# Changing a minibinder against a polyketide synthase

Our target was a polyketide synthase from the Rhizobium/Agrobacterium group, possibly just one domain of it.

Target sequence: MSDVQTKFSYAEAKTWLVEKFAYKLSVPASEIDVNKIFTDFGLDSTETLVLAGEMEQWLGFELPPTAMWYHPTIEKLANYLVEAKDLFEKGEL

Starting binder: QEEEEEEKKRAARRFIRRLKKEFKEILKEIKKSGKGDDAIKLLRAIFADLAEAVERVKEGIDDEGIEKIMELVERLAEIIESVLEN

The two are predicted to dock like this:
């Protein structure tokens, strides 16, 4: 079984996002509300764009630049990332 | 300090470039579908505001300018979702 870093679960994506937001906001991960809309988190707009780039580096592929607006909470975005990975592997993203 | 600011500028330029590309593809698909005459009017108006916001950011990236761009993207997403839901 040759699993490389091409697979992740919803839980792994959610954890990555929670830890990244906690780091950017300088708060414990336990304070991150996975159902809060990103614009309510208080990040600078440009820091949000930096985070999006870091997310794509973690994923290993690019997302539509509008992804965080169509999926505007950590919970929704994590679900989308799993779907996006499947689509990317099929050449359909 | 300068490194952090340059990273933010790179992120903003990359986002803007990719957003323009995504807009081109979306407009092409809506025109091809034949469904979106009113949506195309709304998208053209928002695109004009976005182009203006982009020009302002090119002269000096700041949080206010990027925030305006992100607000316009949000309105775009709402219009596109509305078109695709029908």
């Amino acid at each position: 079984m040759s699993d490389v870093q091409t697979k992740f679960s919803y839980a792994e994506a959610k954890t990555w996002l929670v830890e990244k937001f906690a780091y950017k906001l300088s708060v414990p991960a336990s304070e991150i509300d996975v159902n809060k809309i990103f614009t309510d988190f208080g990040l600078d707009s440009t820091e949000t764009l930096v985070l999006a780039g870091e997310m794509e580096q973690w994923l290993g592929f690019e997302l539509p630049p509008t992804a965080m607006w169509y999926h505007p909470t950590i919970e929704k975005l994590a679900n989308y990332l799993v779907e996006a990975k499947d689509l990317f592997e099929k050449g359909e993203l | 300090q300068e490194e952090e600011e340059e990273e933010k500028k790179r992120a903003a330029r990359r986002f803007i470039r990719r957003l323009k590309k995504e807009f081109k593809e979306i407009l092409k698909e809506i025109k091809k579908s034949g469904k979106g005459d009113d949506a195309i009017k709304l998208l053209r108006a928002i695109f004009a505001d976005l182009a203006e916001a982009v020009e302002r950011v090119k002269e000096g990236i700041d949080d206010e300018g990027i925030e305006k761009i992100m607000e316009l993207v949000e309105r775009l997403a709402e219009i596109i979702e509305s078109v695709l839901e029908n």

All structures and binding effects here were computed, and none has been tested experimentally.

## L19→F

We began in the binder's first helix, where L19 grazed the target's P65 and T66. With L19→F, the binder likely ranked below the starting design. No reliable pose emerged, so we can only suspect that the ring was hard to accommodate.

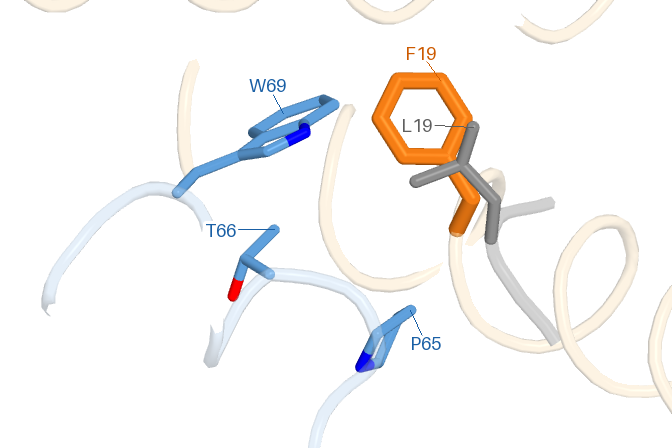
L19→F beside target P65, T66 and W69, with the old side chain gray, the new one orange and target residues blue. Throughout, dashed lines are the polar contacts of just the one model drawn; the text counts only contacts that most of the models share.

## F15→Y, V73→L and A77→V

Binder F15 lay against target L49, P65 and W69, while third-helix V73 and A77 met target W69 and Y70, respectively. Predicted binding strength seemed lower than for the starting design. The pose was uncertain. Burying tyrosine's hydroxyl may have been costly, but three changes shared the result.

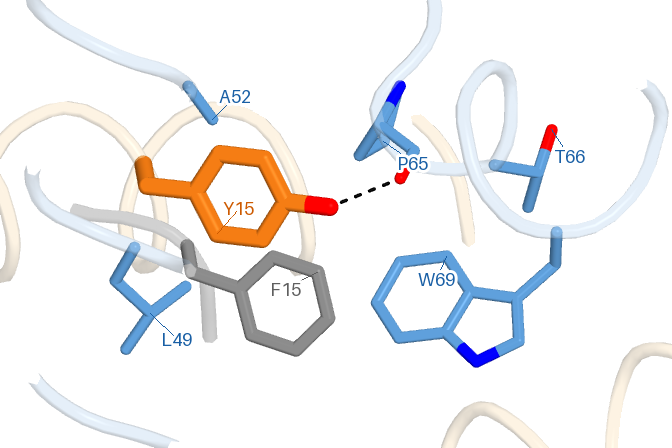
F15→Y among target L49, A52, P65, T66 and W69.

## I66→T, E67→K and A77→V

In the binder's third helix, I66 rested on target S45 and T46, E67 brushed S45, and A77 met Y70. When we introduced these changes, we saw tighter predicted binding, and all three stayed. Positions 66 and 67 kept their partners, while valine reached target T66 and W69 as well as Y70. That broader packing may have helped, though it was never tested alone.

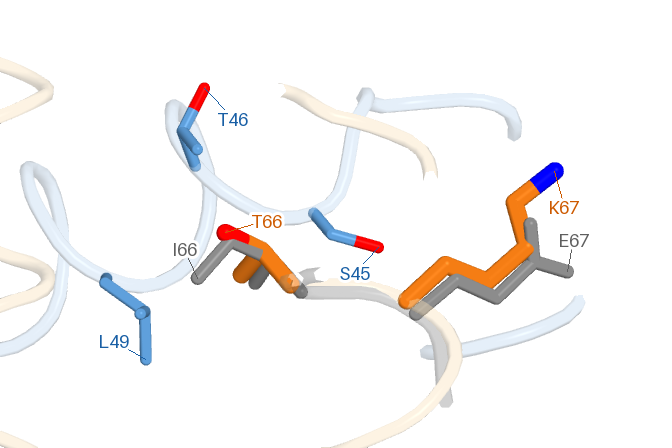
I66→T and E67→K near target S45, T46 and L49.

## E7→D, E22→R and I80→L

Binder E7 touched target V50, E22 lay on P65 and hydrogen-bonded to the target's T66, and I80 skimmed Y70. This mutant likely ranked far below the best design so far. Its placement was unresolved, although arginine could plausibly have disrupted glutamate's hydrogen bonding.

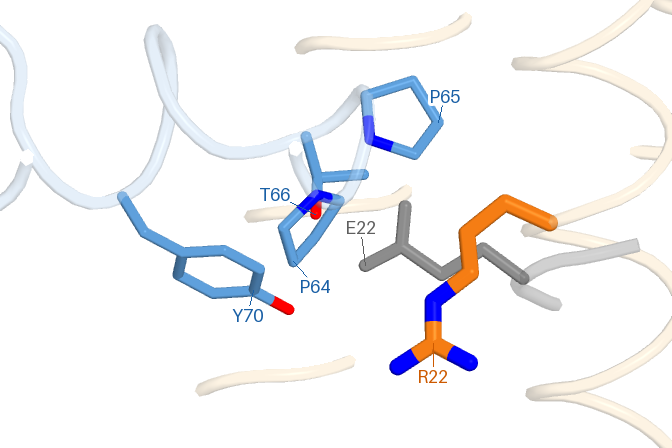
E22→R near target P64, P65, T66 and Y70.

## A11→I

Binder A11, in the first helix, sat against target L49 and V50. Modeled binding strength for A11→I seemed far higher than for the best design so far, and we kept it. Isoleucine spanned target V50, G53 and Q57, while binder F15 gained A52 and binder I16 gained L49. Glycine has no side chain, so G53 probably left room that a larger hydrophobic group could fill.

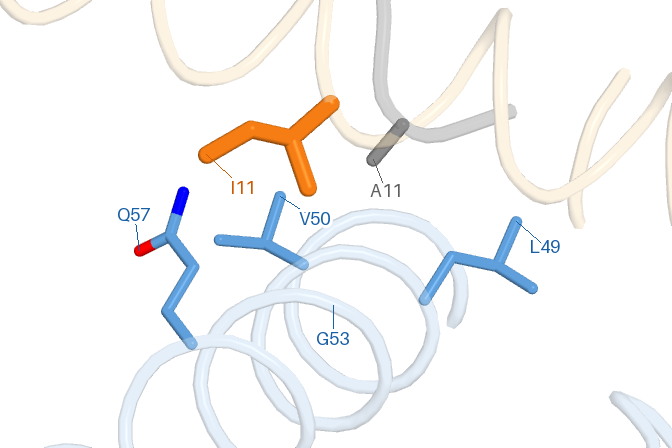
A11→I with target L49, V50, G53 and Q57.

## D63→H, V73→W and V77→L

Along the binder's third helix, D63 hydrogen-bonded to target T46, V73 touched W69, and V77 touched W69 and Y70. With these changes, the model showed much looser binding. It gave no dependable pose; crowding the target's aromatics or losing the hydrogen bond could each have contributed.

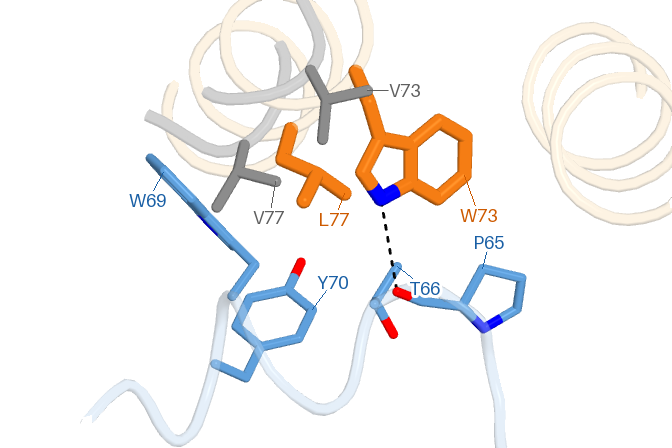
V73→W and V77→L near target P65, T66, W69 and Y70.

## A12→S

Binder A12, next to the new isoleucine, made only glancing contact with target L49 and V50. With A12→S, the binder likely fell far below the best design so far. We had no trustworthy pose, but serine's polar hydroxyl and weaker helix preference may have suited this greasy spot poorly.

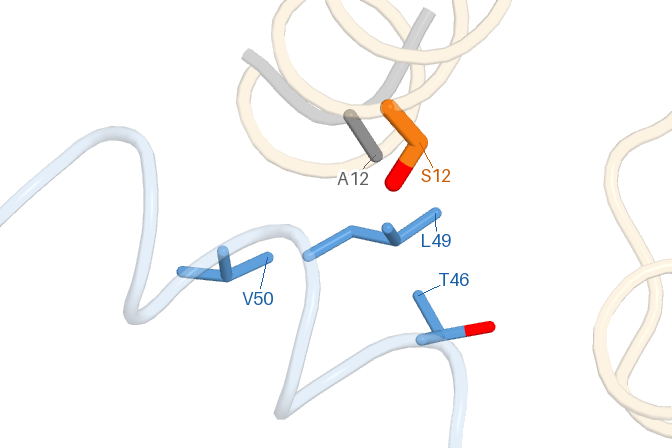
A12→S beside target T46, L49 and V50.

## E7→W and T66→S

Binder E7 now just brushed target Q57. The binder's T66 nestled against target S45, T46 and L49, hydrogen-bonding to T46. Predicted binding strength seemed much lower than for the best design so far. With no clear pose, we could not separate tryptophan's added bulk from the loss of threonine's methyl group.

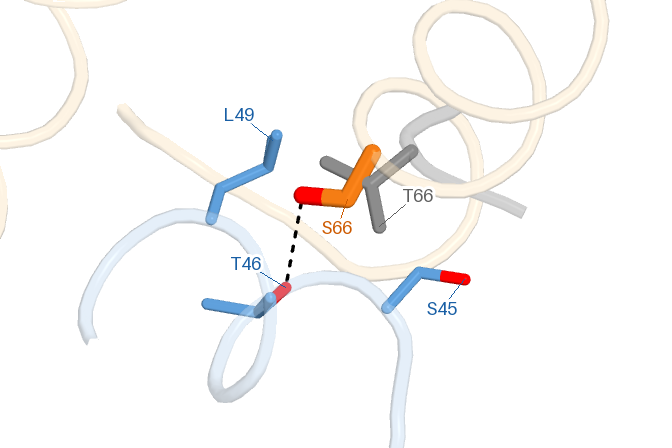
T66→S near target S45, T46 and L49.

## I11→N and E22→I

Binder I11 covered target V50, G53 and Q57, while E22 lay along target P64, P65 and T66, hydrogen-bonding to the last. On introducing both changes, we saw far weaker predicted binding. No convincing pose remained. Making a packing residue polar and a hydrogen-bonding residue greasy could both have hurt.

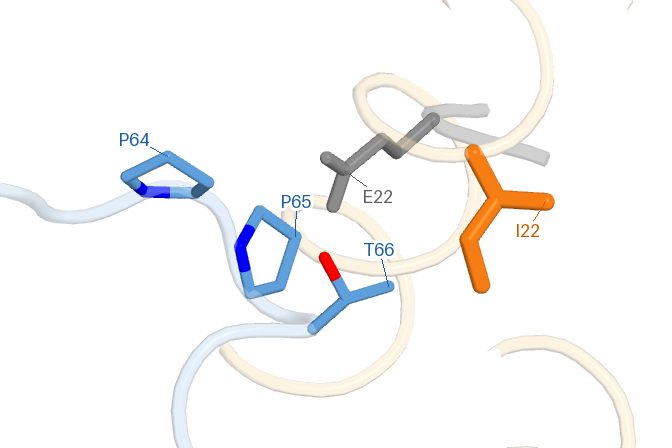
E22→I, laid onto the earlier design's pose, near target P64, P65 and T66.

## I61→F and E64→A

Neither the binder's loop residue I61 nor its third-helix E64 touched the target consistently. With both changes, the binder likely ranked above the best design so far, and we carried them forward. F61 reached target T46, and binder F15 gained G53, while A64 stayed out of contact. The ring probably extended the interface, though alanine may also have steadied its helix.

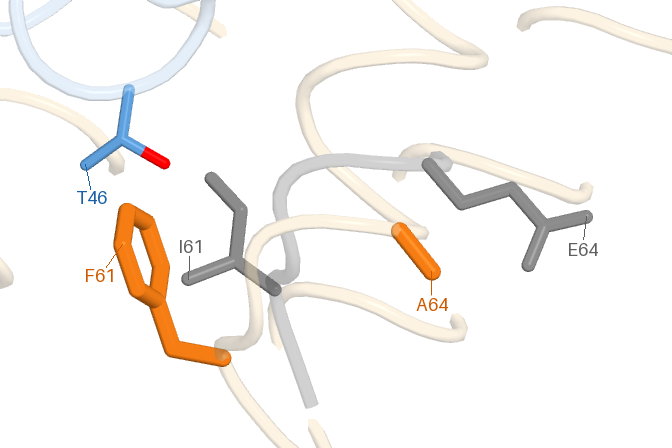
I61→F and E64→A with target T46.

## F61→E

Next came that same binder F61, resting on target T46. Computed binding strength for F61→E seemed lower than for the best design so far. Glutamate made no lasting contact, and binder F15 lost target G53 and W69. This suggested that hydrophobic character in the loop helped seat the wider interface.

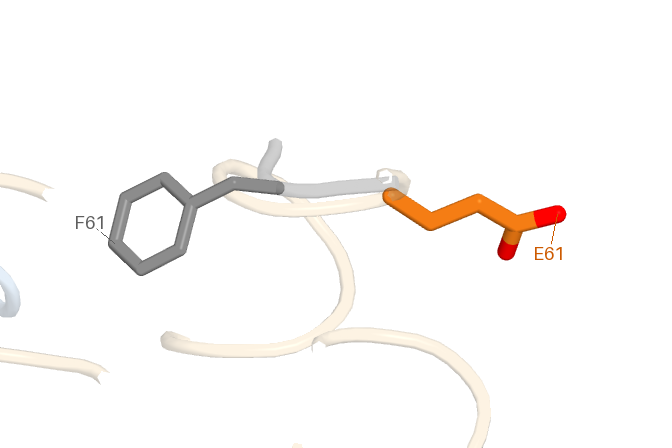
F61→E, with the old binder laid onto the new pose and no target residue close enough to draw.

## L19→F, L42→E and D63→E

Binder L19 now lay on target P65, T66 and W69, second-helix L42 had no stable target contact, and D63 hydrogen-bonded to T46. With these changes, we saw looser modeled binding. F19 added target L49, and E63 added backbone hydrogen bonds to S45 and T46, but binder F15 lost G53 and W69. Perhaps the new ring displaced F15, or a charge at 42 disturbed the binder's fold.

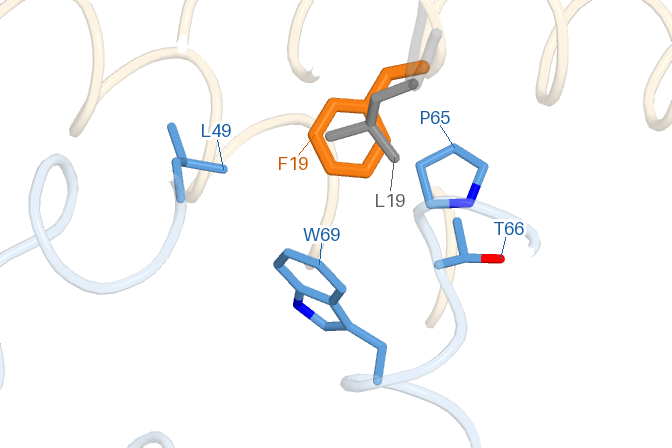
L19→F among target L49, P65, T66 and W69.

## A12→G and I80→M

Binder A12 packed against target L49, while I80 grazed Y70. This mutant likely ranked well below the best design so far. Glycine only skimmed target V50, and methionine still grazed Y70. Binder F61 gained V50, but K8 lost its salt bridge to target E47, and F23 lost target T66. Together with the serine result, this hinted that alanine supplied useful nonpolar packing and helix stability.

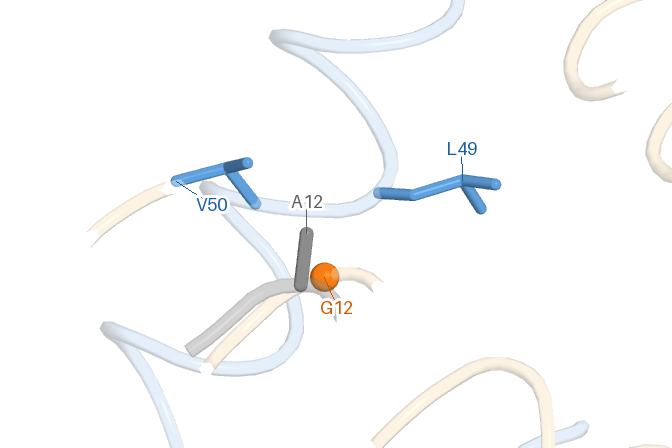
A12→G beside target L49 and V50.

## E25→G, D63→E and K67→T

In the binder, first-helix E25 made no regular target contact, D63 hydrogen-bonded to target T46, and K67 brushed S45. Predicted binding strength seemed higher than for the best design so far, so all three stayed. G25 remained out of contact, and binder E22 lost a backbone hydrogen bond. However, E63 reached the backbone of target S45 and T46, despite the like-charged D44 nearby, and T67 hydrogen-bonded to S45. That network plausibly helped, although E63 had also appeared in the weaker L19→F, L42→E combination.

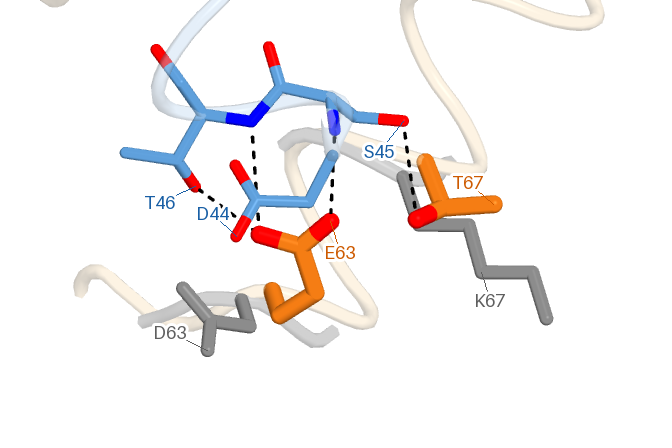
D63→E and K67→T near target D44, S45 and T46.

## K58→L and V83→I

Binder K58 and V83, in the second and third helices, had no persistent target contacts. When we changed both, predicted binding held about steady, and we kept neither. The replacements made no lasting contacts either, which probably explains it.

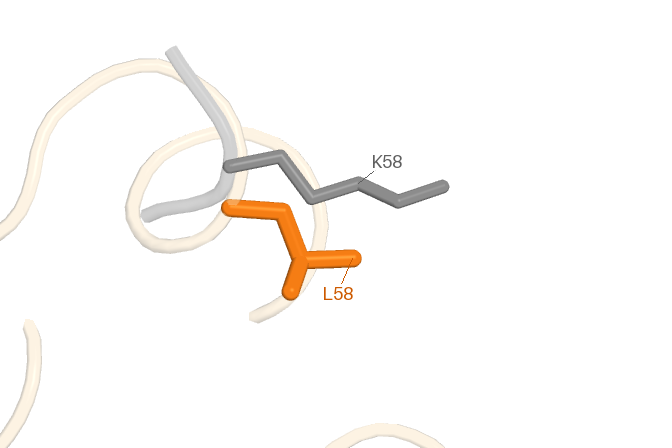
K58→L, with no target residue close enough to draw.

## K8→E and F61→L

Binder K8 touched target V50 and formed a salt bridge with E47, near the like-charged K24; F61 rested on T46. This mutant likely ranked alongside the best design so far, and was set aside. E8 paired with target K24 but sat near acidic E47 and E54, perhaps trading one mixed charge environment for another. Leucine only grazed T46, suggesting that the ring was not essential.

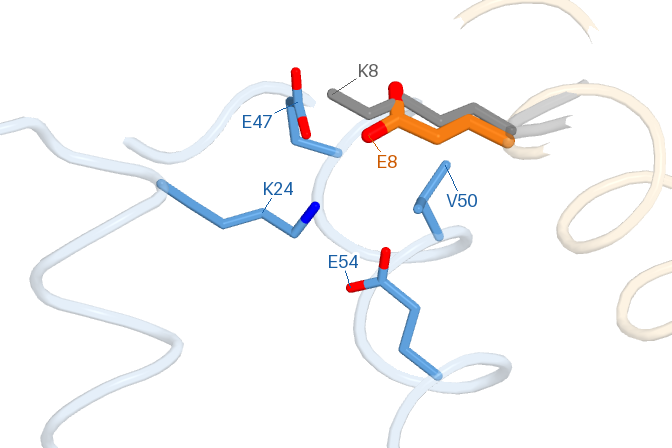
K8→E among target K24, E47, V50 and E54.

## R18→K

Binder R18, in the first helix, formed salt bridges with target E56 and E62, touched P65 and hydrogen-bonded to L63's backbone. Modeled binding strength for R18→K seemed level with the best design so far, so arginine stayed. Lysine lost the backbone bond but kept the salt bridges, suggesting that positive charge mattered most.

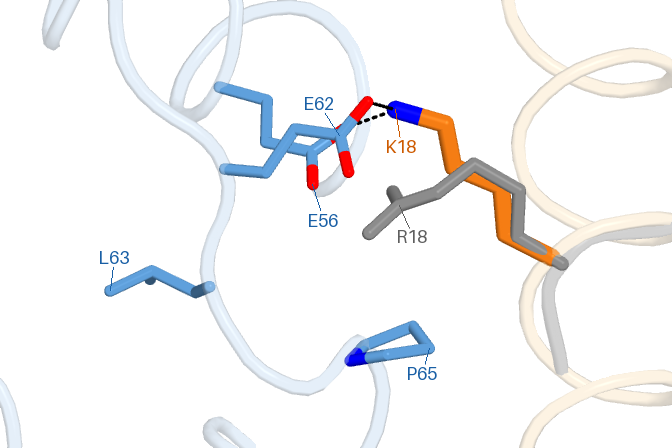
R18→K with target E56, E62, L63 and P65.

## The final design

The overall best carried A11→I, E25→G, I61→F, D63→E, E64→A, I66→T, E67→T (by way of lysine) and A77→V. It was predicted to bind far better than the starting design, with a confidently modeled interface.

Final binder: QEEEEEEKKRIARRFIRRLKKEFKGILKEIKKSGKGDDAIKLLRAIFADLAEAVERVKEGFDEAGTTKIMELVERLVEIIESVLEN

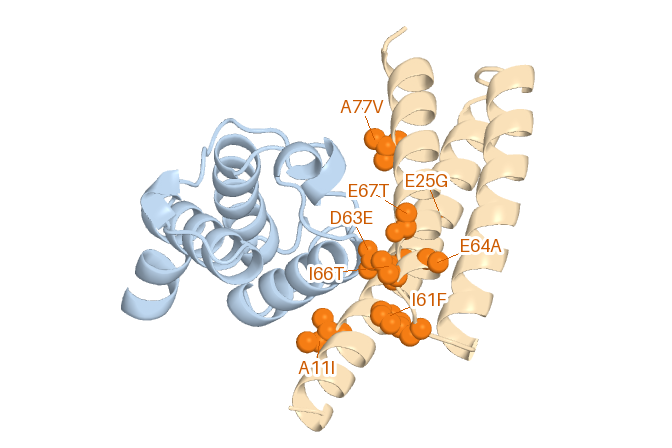
The final complex, with the target pale blue, the binder pale orange and side chains that differ from the start as orange spheres.

## What this target wants

The predictions favored a hydrophobic first-helix face: isoleucine at binder position 11 over target G53, alanine at 12, and F15 and L19 against the surface formed by target L49, P65 and W69. Beside it, they favored a positive residue at 18 for target E56 and E62.

Around target S45 and T46, they favored a hydrophobic loop residue at binder position 61 and hydrogen-bonding side chains at 63, 66 and 67. Binder M70, V73 and V77 supplied nonpolar packing against target W69, with V77 also reaching Y70.

The clearest things to avoid were serine at binder position 12, glutamate at 61 and phenylalanine at 19. Glycine at 12, asparagine at 11, replacing E22 and enlarging V73 also accompanied weaker predicted binding, but only in combinations, so those warnings are less certain.